Scientist: The target is the polymerase beta nucleotidyltransferase domain-containing protein from Halarsenatibacter silvermanii.

Target sequence: MKNVIPRDHQDQVDKAVEILKEAGCDEIYVYGSILDKDKESSDIDLAVKGCPPDKFFKVYSELMFALDYPVDLIDLDRDKDFAEYLMSKGKLLNVS

Starting minibinder: NPIIERPLPPIYVGDFRIDIYLVDGELVKFEFGGETKIYPLMEFDEEILSFLMKEILKYMPELSEEQREGLRNLIRNRVIKARQ

Here is the predicted structure of the unmutated complex.
Amino acid sequence: MKNVIPRDHQDQVDKAVEILKEAGCDEIYVYGSILDKDKESSDIDLAVKGCPPDKFFKVYSELMFALDYPVDLIDLDRDKDFAEYLMSKGKLLNVS
Amino acid sequence: NPIIERPLPPIYVGDFRIDIYLVDGELVKFEFGGETKIYPLMEFDEEILSFLMKEILKYMPELSEEQREGLRNLIRNRVIKARQ
């Protein structure tokens, strides 16, 4: 899918990437309804690989305070079934 | 009529897993450590969240205050999102 992130969310996604990289996450993805052009979405659903385990909940709180939209965060190193599902369906956009 | 349980994304705290389900669109169910906790979805509030956190922390008392707050925030968001 080309240019799938809406403009009103792009700055939020960019800020999220900065926060997650600073926390030490290696790979950062967007998934969920934000990627569906036919749906309005106010949520930013994020997934990460390589996030230091002791930083995961801290960085989630930082995202929650920094972003203007509700945010979810999934650790793909832990939730391997979800990771396999999203990757097999092409439902992840790498924004690292 | 059958009971419909819709799984929501689980929460992992290290290797400890918290499973979350939406039951018939009315209840939120948490499963962890062999225990089951069920609450009304629309009446899930900060008092219920505080109680749930106390029950979870019996299994991971070593979490720092930052980790506990993050976990609390993530659970809250999952419940709010389930109400949509």
């Amino acid at each position: 899918m080309k240019n799938v992130i809406p403009r009103d969310h792009q700055d939020q996604v960019d800020k999220a990437v900065e926060i997650l990289k600073e926390a030490g996450c290696d790979e950062i993805y967007v998934y969920g309804s934000i990627l569906d052009k036919d749906k309005e979405s106010s949520d930013i659903d994020l997934a990460v690989k390589g996030c230091p385990p002791d930083k995961f909940f801290k960085v989630y709180s930082e995202l929650m305070f920094a972003l203007d939209y509700p945010v979810d965060l999934i650790d793909l190193d832990r939730d391997k079934d979800f990771a396999e599902y999203l990757m097999s369906k092409g439902k992840l956009l790498n924004v690292s | 009529n059958p009971i419909i349980e819709r799984p929501l994304p689980p929460i992992y705290v290290g290797d400890f897993r918290i499973d979350i389900y939406l039951v018939d669109g009315e209840l939120v169910k948490f499963e962890f450590g062999g225990e089951t906790k069920i609450y009304p979805l629309m009446e899930f509030d900060e008092e219920i969240l505080s109680f749930l956190m106390k029950e979870i922390l019996k299994y991971m008392p070593e979490l720092s205050e930052e980790q506990r707050e993050g976990l609390r925030n993530l659970i809250r968001n999952r419940v709010i999102k389930a109400r949509q």

Colleague: All structures and outcomes here are computed predictions, plausible but unconfirmed by measurement.

Scientist: What happens with binder replacements G to W at position 14 and R to Y at position 78?

Colleague: Loop residue G14 grazes target R78, while the binder's own R78, in helix 2, forms a salt bridge with target D72. The pair is predicted to impair binding. No reliable pose emerges, perhaps because tyrosine lacks the charge or tryptophan strains the loop.

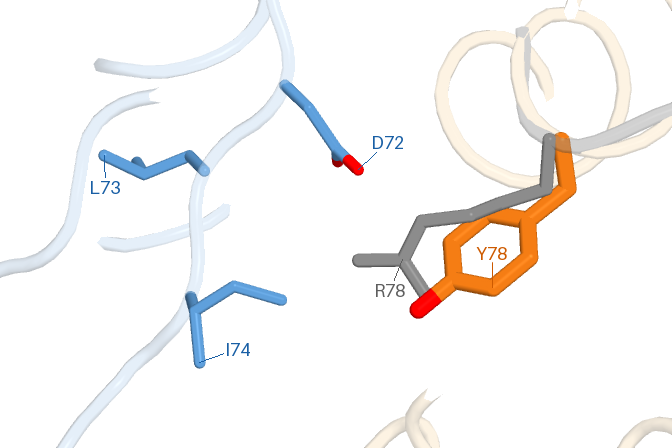
R to Y at position 78 near target D72, overlaid on the earlier pose, with the old side chain gray, the new orange and target residues blue. In every panel, a dashed line is a polar contact in that particular model; the text goes by what most predictions agree on, which may be fewer bonds.

Scientist: And V to L at position 13 with E to Y at position 66?

Colleague: V13, in strand 2, rests against target F57, and E66, in helix 2, against target K58. This round is predicted to impair binding severely. The new contacts are uncertain, but leucine may fit poorly, and tyrosine gives up a charge complementary to lysine.

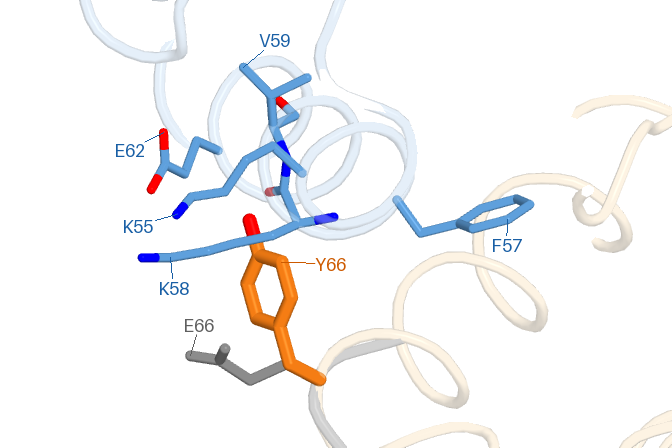
E to Y at position 66, overlaid near target F57 and K58.

Scientist: What about V to L at position 13 with N to Y at position 73?

Colleague: V13 meets target F57; N73, in helix 2, contacts target Y60 and M64 and hydrogen-bonds to S61. A large impairment of binding is predicted, with no dependable placement. Either larger side chain might crowd the interface.

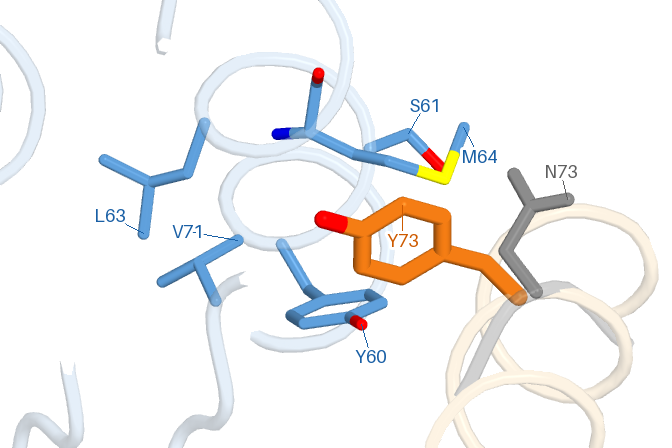
N to Y at position 73, overlaid near target Y60, S61 and M64.

Scientist: Within helix 2, how about E to Q at position 69 and N to L at position 77?

Colleague: E69 brushes target S61, and N77 hydrogen-bonds to the backbone of target V71. These replacements are predicted to impair binding greatly. The pose is unresolved, possibly because leucine's side chain cannot make that bond.

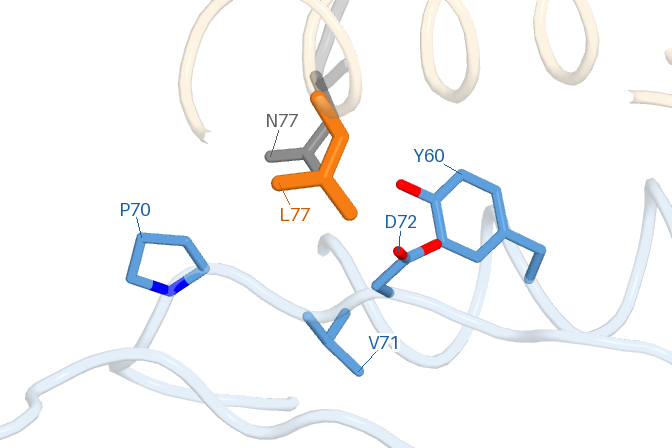
N to L at position 77, beside target P70 and V71.

Scientist: And G to D at position 70 with N to G at position 77?

Colleague: G70, also in helix 2, lightly touches target F57, Y60 and S61, while N77 holds the target's V71 backbone. The prediction is sharply impaired binding, without a trustworthy pose. Aspartate may put charge into a tight aromatic site, while glycine removes the bonding side chain and could loosen the helix.

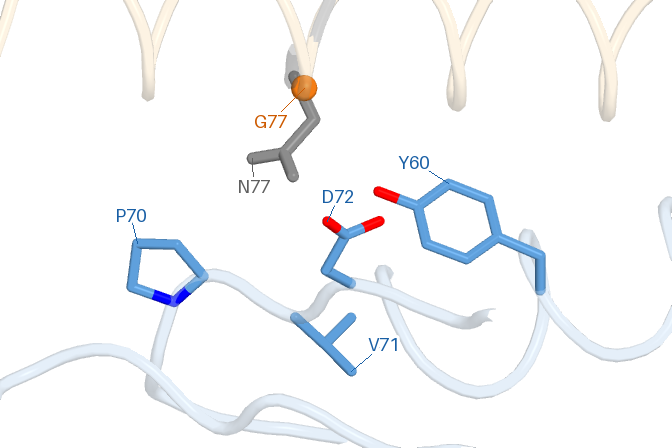
N to G at position 77, overlaid near target V71 and D72.

Scientist: What comes of I to S at position 11 and L to Y at position 74?

Colleague: I11, in strand 2, lies against target F57, and L74, in helix 2, against target Y60. Together the changes are predicted to impair binding badly. Placement is uncertain; serine probably sacrifices hydrophobic contact, and tyrosine may be too bulky.

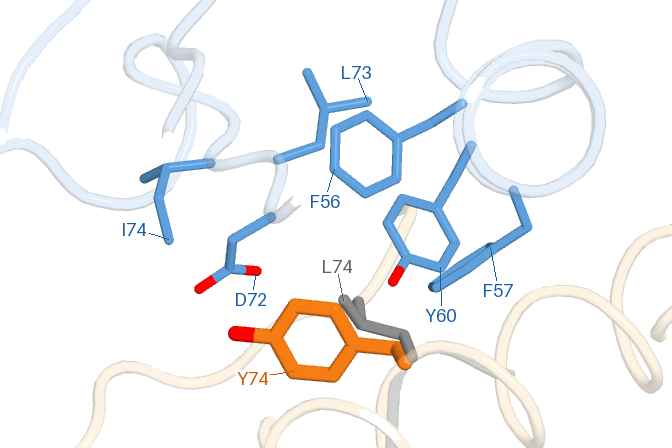
L to Y at position 74, overlaid near target F57 and Y60.

Scientist: How about P to R at position 10 and Q to E at position 67?

Colleague: Loop residue P10 skims target D79; Q67, in helix 2, skims target D54 and F57. Predicted binding is essentially unchanged, so neither is kept. R10 forms salt bridges with target D79 and D81 and a backbone hydrogen bond to D79, and its neighbours gain contacts. However, binder D15 loses its bridge to target R78, and N73 loses target Y60 and S61. Gains and losses may cancel.

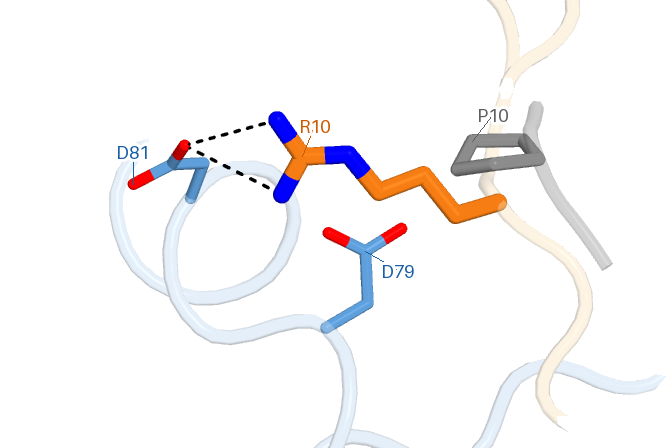
P to R at position 10, beside target D79 and D81.

Scientist: And P to H at position 10 with Y to K at position 12?

Colleague: P10 just reaches target D79, while Y12, in strand 2, leans on target R78 and D79. This is predicted to impair binding heavily, leaving no clear pose. Lysine might be repelled by the target arginine, where a ring can lie flat against it.

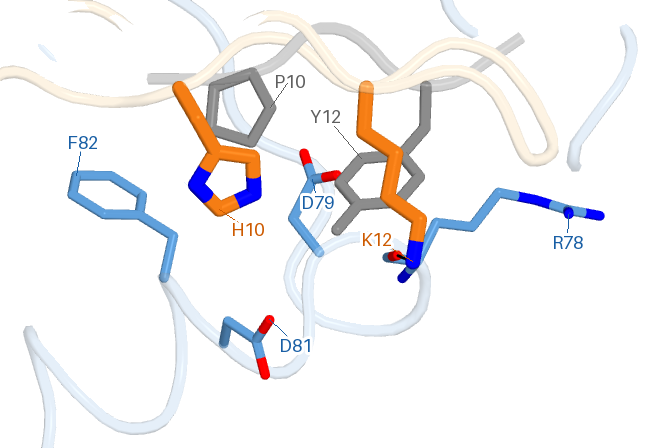
P to H at position 10 and Y to K at position 12, near target R78 and D79.

Scientist: What if N to Y at position 73 accompanies R to Y at position 78?

Colleague: N73 touches target Y60, S61 and M64, and binder R78 pairs with target D72. Binding is predicted to be greatly impaired, and the arrangement is uncertain. Crowding and a lost salt bridge are plausible causes, though neither replacement appears alone.

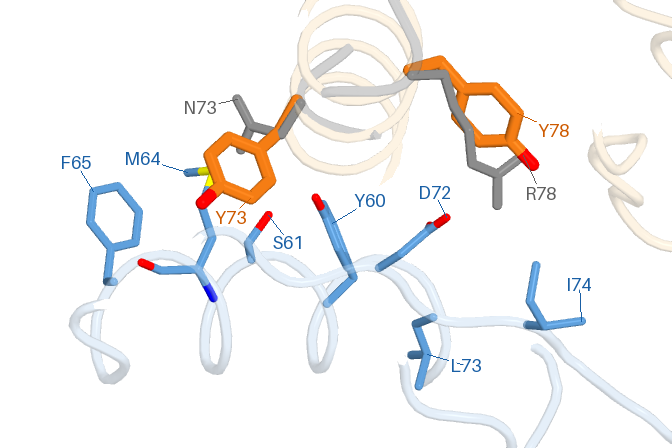
N to Y at position 73 and R to Y at position 78, overlaid near target Y60, M64 and D72.

Scientist: And Y to F at position 12 with N to M at position 73?

Colleague: Y12 contacts target R78 and D79; N73 contacts target Y60, S61 and M64. The pair is predicted to improve binding, and both carry forward. F12 keeps the same partners, suggesting the hydroxyl is dispensable. M73 settles against target Y60, S61 and F65, where a flexible, nonpolar chain may fit better than asparagine or a rigid tyrosine. Either replacement could be responsible.

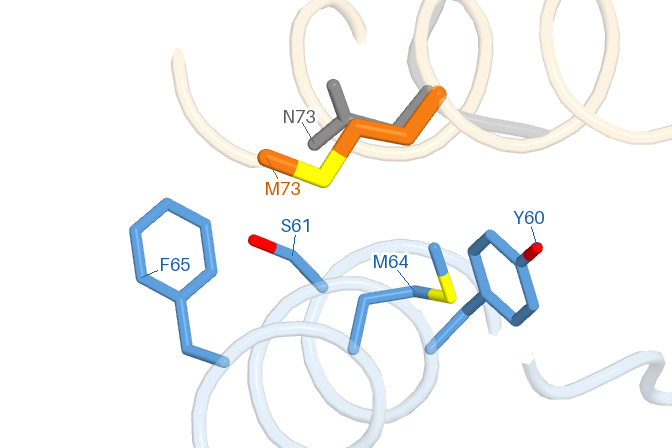
N to M at position 73, among target Y60, S61, M64 and F65.

Scientist: From that design, what about E to R at position 66 and L to F at position 71?

Colleague: These helix 2 residues meet target K58 and F57, respectively. Replacing them is predicted to impair binding severely. No convincing pose results; arginine may repel the lysine, and phenylalanine may crowd its surroundings.

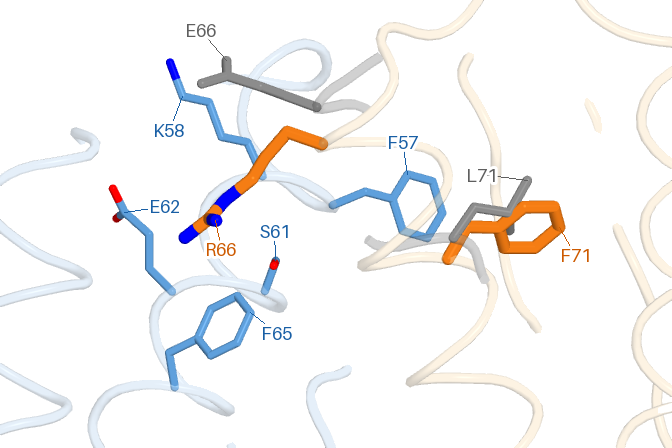
E to R at position 66 and L to F at position 71, near target F57 and K58.

Scientist: And K to L at position 37 with E to P at position 65?

Colleague: Neither K37, in strand 5, nor E65, in helix 2, touches the target consistently. The round is predicted to improve binding, and both replacements join the best design so far. The new residues also lack steady target contacts, so the interface doesn't explain the gain. An effect on the binder's fold is possible.

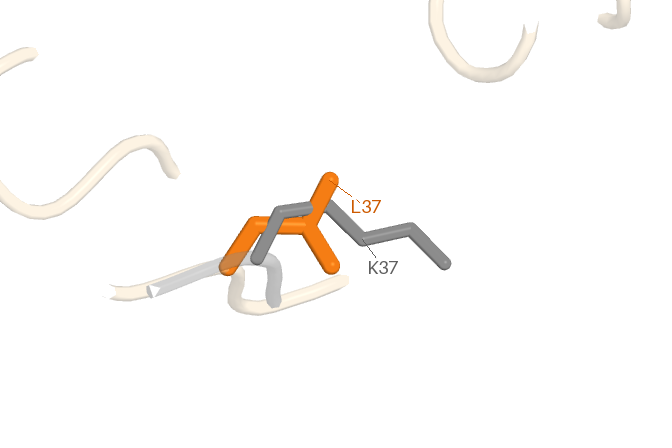
K to L at position 37, with no target residue close enough to draw.

Scientist: How do Q to F at position 67 and K to E at position 81 fare?

Colleague: Q67 grazes target D54 and F57, while K81, further along helix 2, forms salt bridges with target D43 and D45. They are predicted to impair binding drastically. The pose is unreliable, but glutamate would probably be repelled by those aspartates.

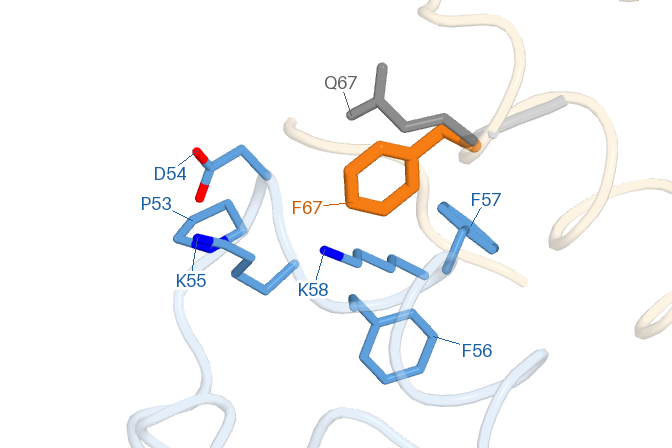
Q to F at position 67, overlaid near target D54 and F57.

Scientist: And E to I at position 66 with K to Q at position 81?

Colleague: E66 adjoins target K58, and K81 bridges target D43 and D45. Strongly impaired binding is predicted, with no settled placement. Both replacements remove a complementary charge, suggesting that even neutralizing these positions together is costly.

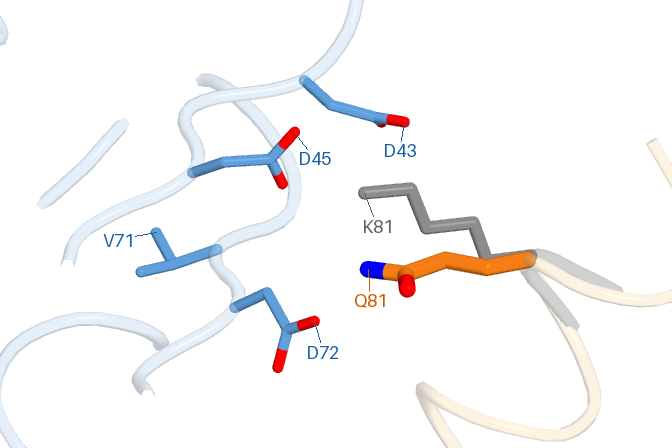
K to Q at position 81, overlaid near target D43 and D45.

Scientist: What about L to F at position 71 with K to H at position 81?

Colleague: L71 sits against target F57, and K81 pairs with target D43 and D45. This combination is predicted to impair binding greatly. F71 still meets F57, but H81 only rests against D43, without either salt bridge. Shorter, mostly neutral histidine probably substitutes poorly for lysine, though phenylalanine may contribute.

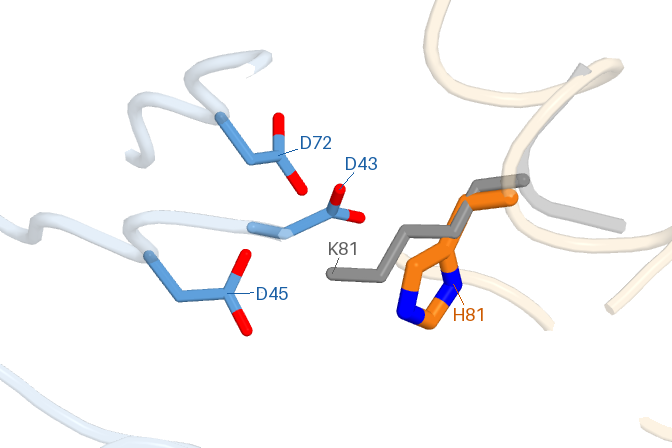
K to H at position 81, near target D43, D45 and D72.

Scientist: And L to V at position 52 with E to F at position 69?

Colleague: L52, in helix 1, has no stable target contact; E69 brushes target S61 and F65. The replacements are predicted to improve binding, and both are kept. V52 stays off the interface, while F69 nestles against target S61, M64 and F65, and binder M73 relinquishes S61 and F65. The ring plausibly covers this largely hydrophobic patch better than glutamate, although its effect isn't isolated.

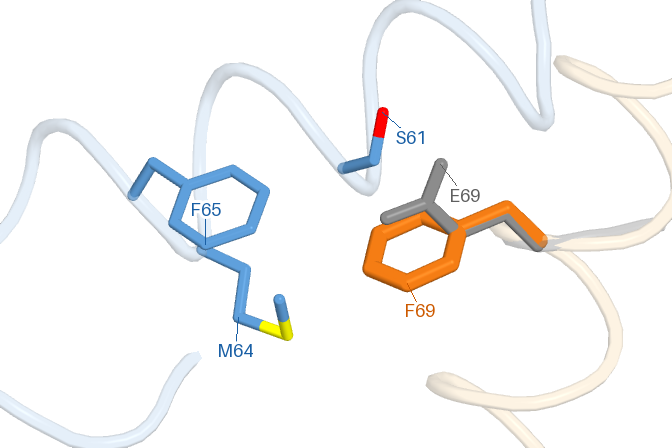
E to F at position 69, beside target S61, M64 and F65.

Scientist: Which design is best overall?

Colleague: The one carrying F12, L37, V52, P65, F69 and M73, which is predicted to bind far better than the start, with a confidently modelled interface.

Its sequence: NPIIERPLPPIFVGDFRIDIYLVDGELVKFEFGGETLIYPLMEFDEEILSFVMKEILKYMPELSPEQRFGLRMLIRNRVIKARQ

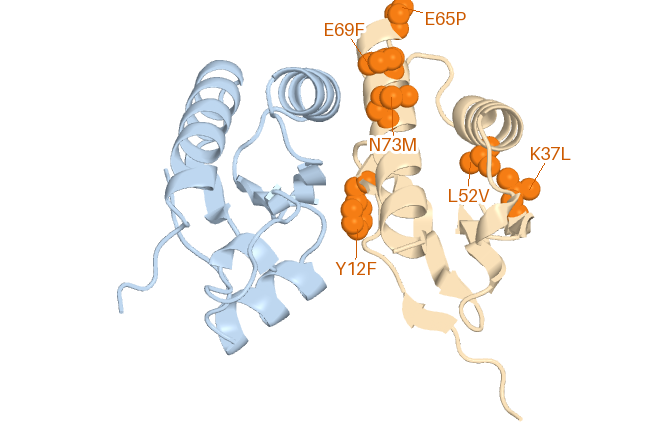
The whole final complex, target pale blue and binder pale orange, with side chains that differ from the start as orange spheres.

Scientist: So what does this target want from a binder?

Colleague: The predictions favor hydrophobic coverage of the target's helix: binder I11, V13, L71 and L74 around target F57, and F69, M73 and L74 across target Y60, M64 and F65. They also favor a ring at binder position 12, against target R78 and D79.

Around that core, they favor matched polar partners: binder N77 for the target's V71 backbone, binder R78 for target D72, K81 for target D43 and D45, and acidic D15 and E66 beside target R78 and K58. Since all replacements come in pairs, individual effects remain inferences. Still, the predictions argue against removing the charges at binder positions 66, 78 and 81, losing the amide at 77, or adding bulk at 13, 70, 71 and 74.